The target is a helix-turn-helix domain protein from Anaeromyxobacter.

Target sequence: MGEDAPRCSRCGDTTLRDETETLSVKLPRSDVTASVAVPARRCPACGEVHLDGTLAQRFQLAACSELADAGVDTGEALRHMRKVLGLRAAELARLLDVTPETISHWETGKARPNRAAFVAVCAMADDALHGRTTTRDRLELLAKGRVYPRALVVKLR

Starting minibinder: MKKVIEFKLKSFKGVSSYSANGPSVIVEINDDGTYNLYQFIDDDYLSLKLAQNAKKEELIEKMKERLDEEDFEEVLKELE

Folding the sequences together gives this model.
Amino acid sequence: MGEDAPRCSRCGDTTLRDETETLSVKLPRSDVTASVAVPARRCPACGEVHLDGTLAQRFQLAACSELADAGVDTGEALRHMRKVLGLRAAELARLLDVTPETISHWETGKARPNRAAFVAVCAMADDALHGRTTTRDRLELLAKGRVYPRALVVKLR
Amino acid sequence: MKKVIEFKLKSFKGVSSYSANGPSVIVEINDDGTYNLYQFIDDDYLSLKLAQNAKKEELIEKMKERLDEEDFEEVLKELE
Repeated sequence: MGEDAPRCSRCGDTTLRDETETLSVKLPRSDVTASVAVPARRCPACGEVHLDGTLAQRFQLAACSELADAGVDTGEALRHMRKVLGLRAAELARLLDVTPETISHWETGKARPNRAAFVAVCAMADDALHGRTTTRDRLELLAKGRVYPRALVVKLR
Repeated sequence: MKKVIEFKLKSFKGVSSYSANGPSVIVEINDDGTYNLYQFIDDDYLSLKLAQNAKKEELIEKMKERLDEEDFEEVLKELE
């Protein structure tokens, strides 16, 4: 007898079934879909699907890299990356030294995202996927306008 | 060119970890007359791909399985 399968959180008394679901980041106006097959549990009675939130988050971050590598620089791709990074539009605007209106125009497709800005957001997503904050830390530092040291020690490794 | 139809659901047979206000379903009609079905599970871009290159019969079966009856009937009308 293995572990008892969890009961459905929605209907309370139905045993969940192990299933495979296809999780996707769907950008309808860009005509792009990024997908991955993931393990899930589904209630056969009410249809409720239970996903591992950590796996879903990792997928959403990994999709940012795939979109960037494919050259998908649409407003929807930018919005996806921003939202996955947990940044409000005003916060991203501050980091990129643009206005929140500029972010809105990029994300809605009224204007094409600036190439360098798009790559910076992609770099932040890449960092996050690997547990790093390097790009975001650099943007924060530059946004503050600080005094810098006259001498730096560089390590080769 | 694909025809894309989006429906705002009135009720949600959702993913419990990702339930959000106003989820939607997208039905795409491919050039060859087959259908793709996506159910968004947040109010951004995360979705479940429920059918790909499906015949109408398969699409209807999947919609019946995943949508509440009221939403299913409304989507079905639009596909008429």

All structures and binding effects described here come from computation, not measurement.

Is the binder variant D43N/Y45R/R66M predicted to be a stronger binder, a weaker one, or unchanged? In the binder, D43 has no lasting contact, R66 forms a salt bridge with target E21, and loop residue Y45 bonds to the backbone of target K26 while lying against K26, L27, P28, E76, R79 and H80. The prediction is a far weaker binder, with no reliable bound structure. Losing the well-surrounded tyrosine is a plausible cause, though the edits are not separated. The starting design remains the parent, the best design so far, on which the next edits are made.

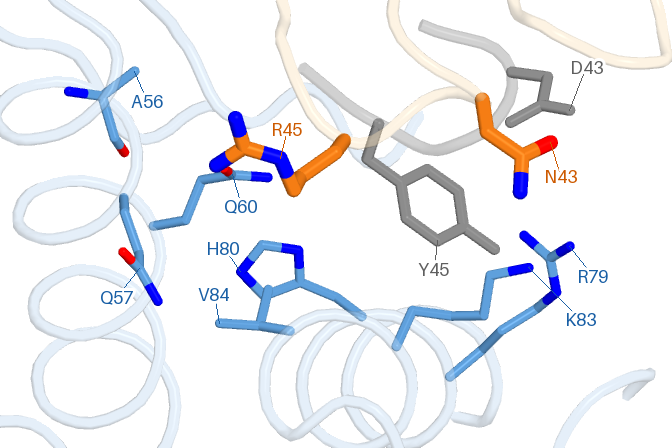
Y45R and D43N overlaid on the parent's pose near target Q60, R79, H80 and K83, with old side chains gray, new ones orange and target residues blue. Dashes in these pictures mark polar contacts in a single prediction; the text goes by what most predictions agree on, which may be fewer bonds.

Would F12W, at a binder loop residue whose backbone hydrogen-bonds to target R10, be expected to bind less well than the parent? No, it is predicted to bind better, and it becomes the parent. Tryptophan keeps that bond, while binder E65 loses its salt bridge to target R42, so the contacts do not explain the gain.

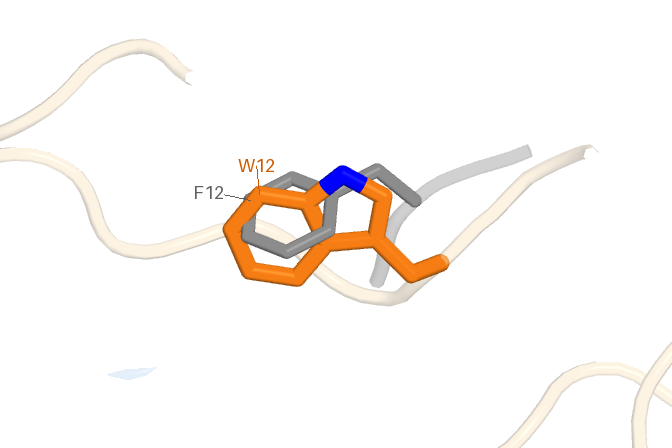
F12W, with no target residue near enough to be drawn.

Does S16M/E28G/Y45Q weaken modelled binding? Binder S16 hydrogen-bonds to target E48, V49 and H50, binder E28 pairs with target K26, and Y45 sits as before. Yes, predicted binding falls sharply, and the variant is dropped. It finds no dependable placement, perhaps because several anchoring points change at once.

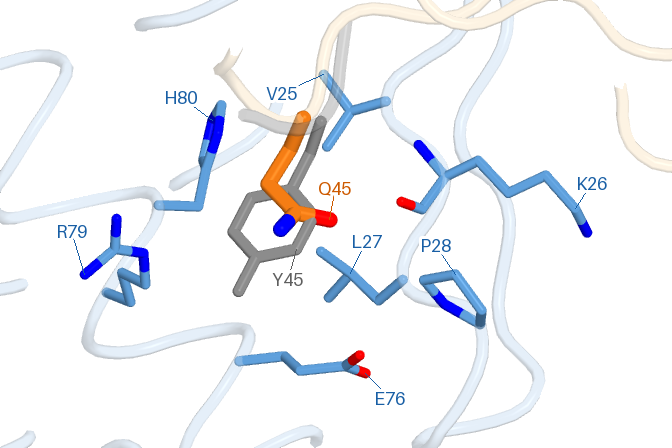
Y45Q overlaid on the parent's pose, among target K26, P28, E76 and H80.

Where does the prediction place Y18F/S47A: stronger, weaker or unchanged? Binder loop residue Y18 rests on target A56, and strand residue S47 bonds to target S24 through both backbone and side chain. The variant is computed to be stronger and becomes the parent. F18 touches target L51 as well as A56, and A47 keeps the backbone pairing. That nonpolar patch may suit a ring without a hydroxyl, but either edit could be responsible.

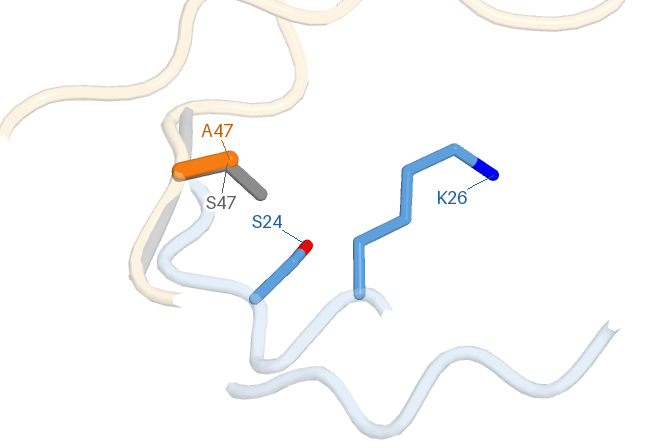
S47A beside target S24 and K26.

Would K49Q be predicted to bind less well than the parent? Binder K49, on the fourth strand, lies against target T22 and pairs with its backbone. Yes, it is expected to bind less well, so the parent stays. Glutamine keeps both contacts, leaving the loss without a clear local explanation.

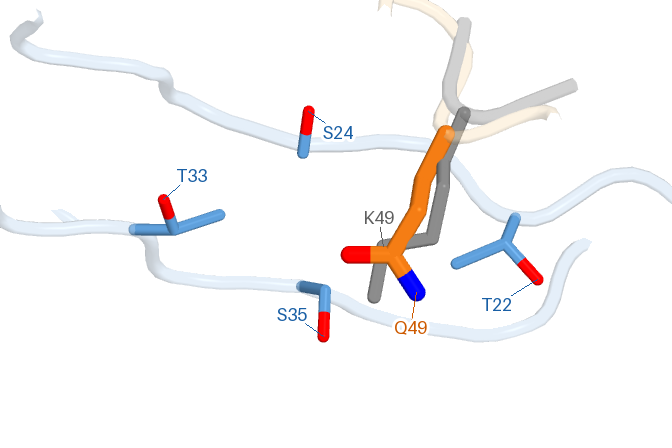
K49Q near target T22, S24, T33 and S35.

Does K13S/F18V weaken predicted binding? Binder K13 only grazes target R10 and C46, whereas F18 covers target L51 and A56. Yes, modelled binding weakens, and neither edit is kept. S13 just brushes target E48, V18 scarcely reaches target L51, and binder G14 and V15 lose their hold on target V49. Valine may be too short to seat this loop, although K13S could contribute.

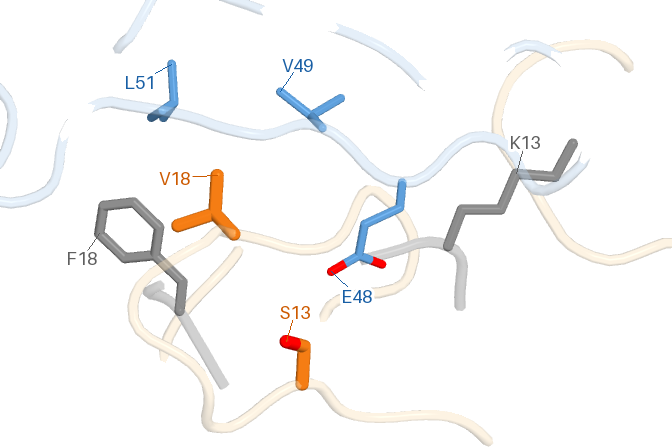
F18V and K13S near target E48, V49 and L51, with the parent overlaid on the new pose.

Is E28V/F40W computed to be stronger, weaker or no different? Both binder strand residues meet target K26, E28 by a salt bridge and F40 through its ring. The variant is predicted to be much weaker and is discarded. W40 still lies against the lysine, but V28 hardly reaches it. The lost charge pair is a likely cost, though the bulkier ring may also matter.

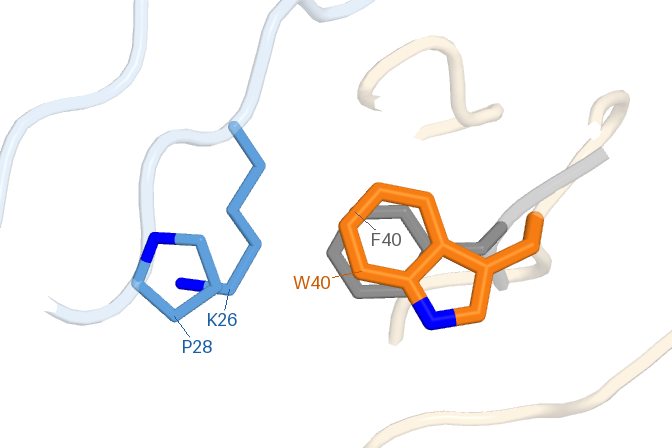
F40W beside target K26 and P28.

Would D42K/L46I be expected to bind less well than the parent? Binder D42 skims target Q60, while L46, on the fourth strand, nestles against target L23, F59 and Q60. Yes, far less well in the prediction, so the parent stands. K42 remains peripheral, and I46 retains only Q60. Isoleucine branches closer to the backbone than leucine, which may keep it from reaching the hydrophobic pair; an effect of the charge reversal cannot be excluded.

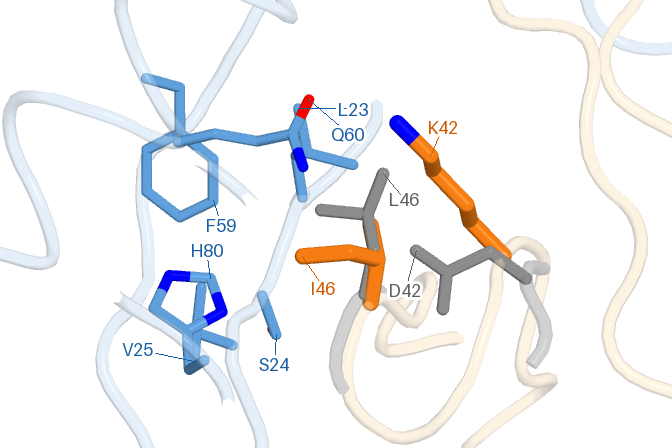
L46I and D42K with target L23, F59 and Q60.

Does Y38E/D44W/Y45Q weaken predicted binding? Binder Y38 touches target K26 and T33, D44 forms salt bridges with target R79 and K83, and Y45 spans the site between target K26 and H80. Yes, computed binding is far weaker, and the edits are dropped. No trustworthy complex emerges, plausibly because two aromatic contacts and the salt bridges are removed together.

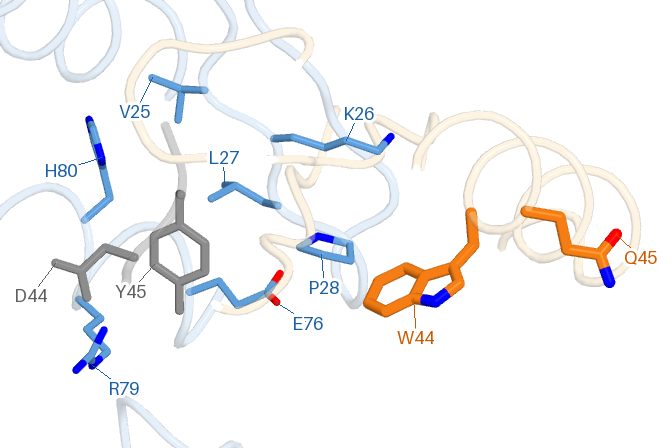
Y45Q and D44W overlaid on the parent's pose, near target K26, E76, R79 and H80.

How would you sort the computed binding of W12Q/F40A: stronger, weaker or unchanged? In this parent, W12 only brushes target R10, and F40 leans on target K26. Predicted binding is about unchanged, and the parent is retained. Q12 makes a backbone hydrogen bond to R10, while A40 loses steady contact. Either both rings are dispensable or the edits offset each other.

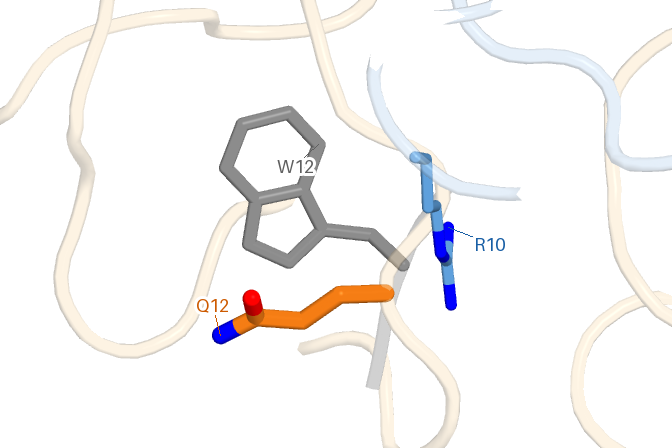
W12Q beside target R10.

Would G14W/Y45K be predicted to bind less well than the parent? Binder loop residue G14 pairs with the backbone of target V49, and Y45 fills its usual site. Yes, the variant is modelled to bind less well and is set aside. W14 loses the pairing. K45 keeps the backbone bond and gains a salt bridge to target E76, but no longer rests against target K26, P28 or R79. The new charge pair apparently cannot repay the combined losses.

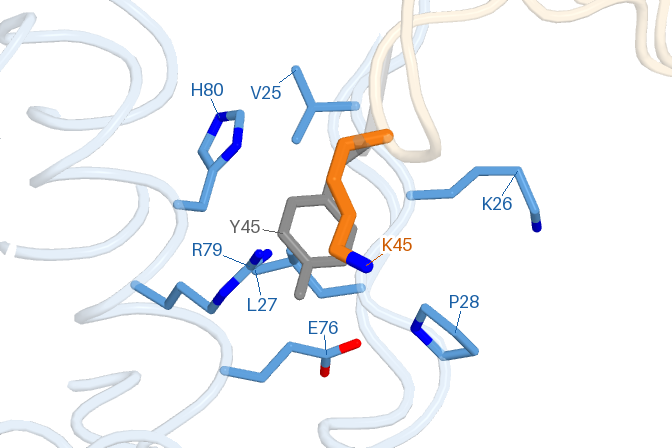
Y45K among target K26, L27, E76 and H80.

Does S17P/I26L weaken computed binding? Binder loop residue S17 has no consistent partner, and strand residue I26 touches target K26 and P28. No, it strengthens predicted binding, giving a new parent. L26 keeps those contacts, P17 meets target G53, and binder S16 now pairs backbone to backbone with target L51. Proline may hold the loop in a suitable shape, though its effect is not separated from leucine's.

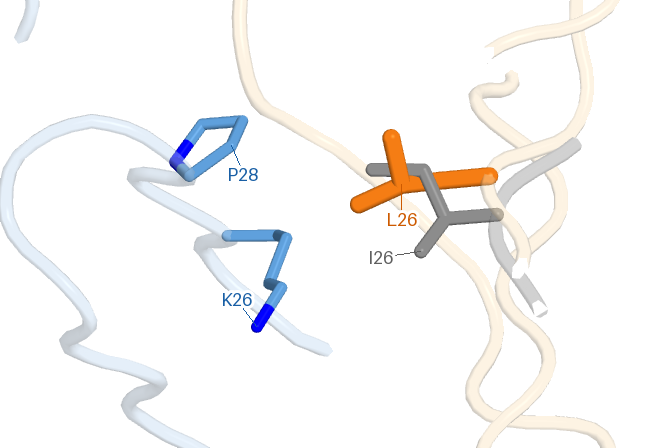
I26L against target K26 and P28.

Is E65D expected to be stronger, weaker or unchanged, given that binder helix residue E65 currently has no stable target contact? The prediction is weaker, so glutamate stays. D65 gains a salt bridge and a backbone hydrogen bond to target R42, but binder G14 and V15 lose contacts with target E48, V49 and L51. Engaging the shorter side chain may shift the binder at that loop's expense.

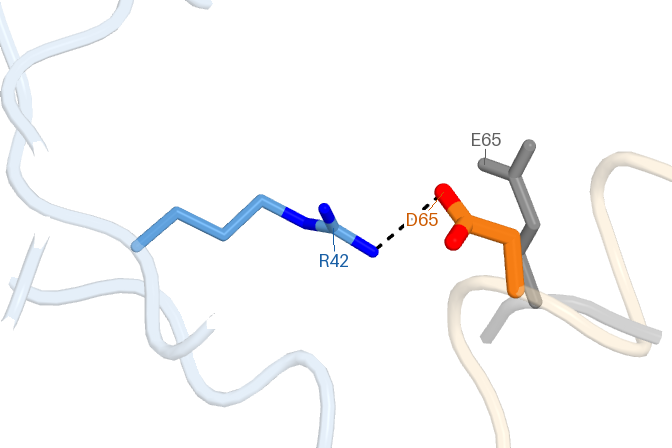
E65D beside target R42.

Would K2N/S16I/D44E be predicted to bind less well than the parent? Binder K2 forms a salt bridge with target D31, S16 pairs with the backbone of target V49 and L51, and D44 bridges to target R79 and K83. Yes, weaker binding is expected, and the parent stays. I16 and E44 preserve those interactions, whereas N2 hardly contacts D31. That lost salt bridge may matter, as may the bond lost between binder G14 and target E48.

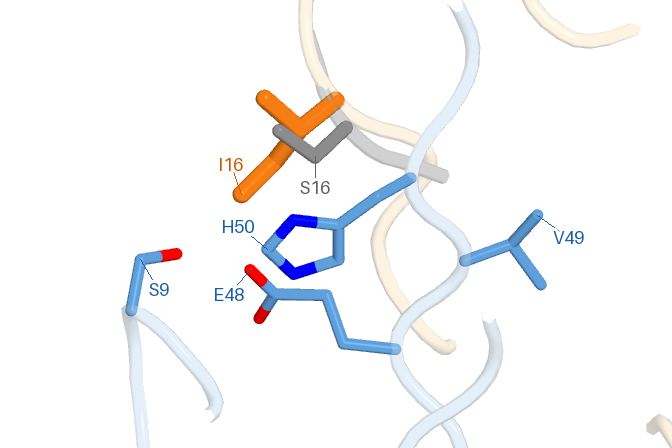
S16I near target E48, V49 and H50.

Does V25A/Y38F/D44S weaken modelled binding? Binder V25 makes no lasting contact, Y38 lies on target K26 and T33, and D44 pairs with target R79 and K83. No, predicted binding looks unaffected, and the edits are not carried forward. A25 stays out of contact, F38 keeps both partners, and S44 touches K83 without the salt bridges. Those bridges and the tyrosine hydroxyl therefore seem to add little.

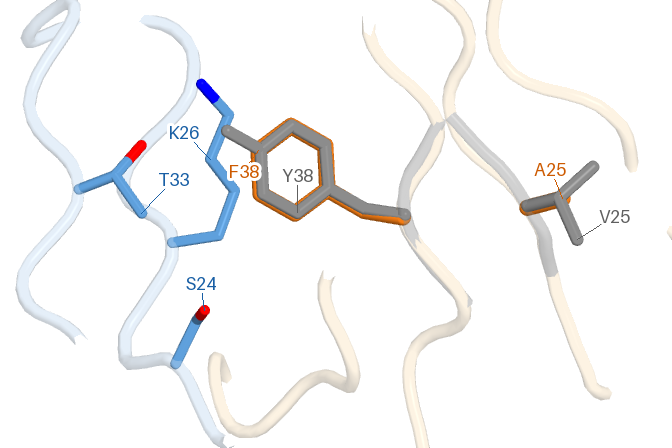
Y38F and V25A with target S24, K26 and T33.

Which describes the predicted binding of A20P/D44S/K49Q: stronger, weaker or unchanged? Binder loop residue A20 has no regular target partner, D44 holds its salt bridges, and K49 pairs with target T22. The variant is computed to be stronger, and all three edits are kept. P20 stays off the target, S44 touches target K83, Q49 retains T22, and binder D42 gains a hydrogen bond to target Q60. Since K49Q alone was unfavorable and D44S appeared in a neutral variant, loop stiffening by proline is a plausible but untested explanation.

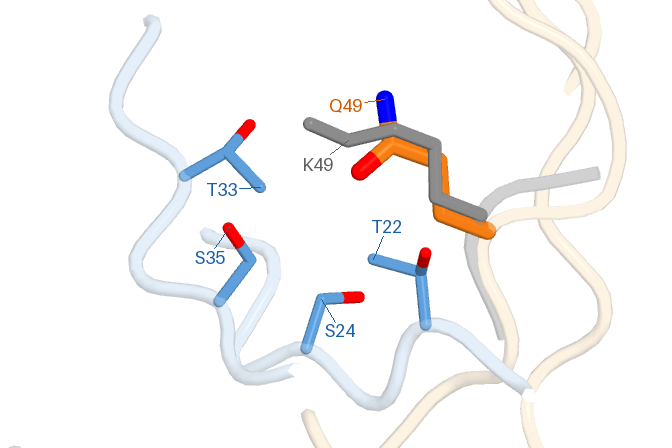
K49Q with target T22, S24, T33 and S35.

This variant is the best overall. It carries F12W/S17P/Y18F/A20P/I26L/D44S/S47A/K49Q and is predicted to bind far better than the starting design.

Final sequence: MKKVIEFKLKSWKGVSPFSPNGPSVLVEINDDGTYNLYQFIDDSYLALQLAQNAKKEELIEKMKERLDEEDFEEVLKELE

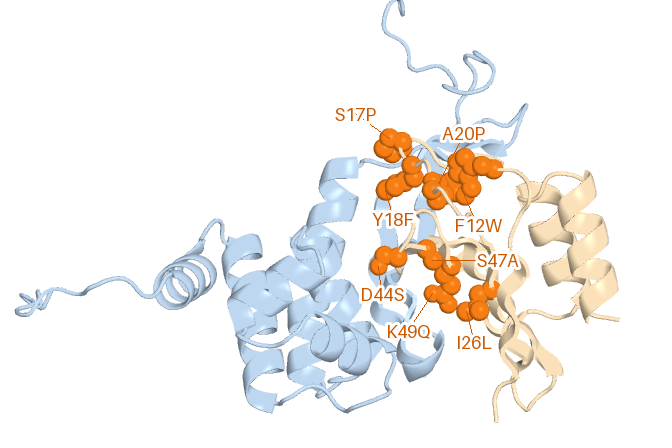
The whole final complex, with the target pale blue, the binder pale orange and side chains that differ from the start as orange spheres.

For this target, the predictions favor a binder that pairs its backbone with two stretches: binder positions 45, 47 and 49 with target K26, S24 and T22, and binder 14 and 16 with target V49 and L51. Along the first, they favor tyrosine at 45 and leucine at 46, which reaches target L23 and F59, while alanine suffices at 47. Along the second, they favor glycine at 14, proline at 17 and phenylalanine at 18. Target K26 appears best served by a hydrophobic side chain at binder 26 and an acidic one at 28, and target D31 by lysine at binder 2.

Most of these preferences are inferred from combined edits, as is the apparent tolerance for small residues at binder 40 and 44. The predictions argue against replacing the ring at 45 with a polar or charged chain, shrinking 18, changing the branching at 46, or gaining a salt bridge at the cost of backbone pairing and close nonpolar contact.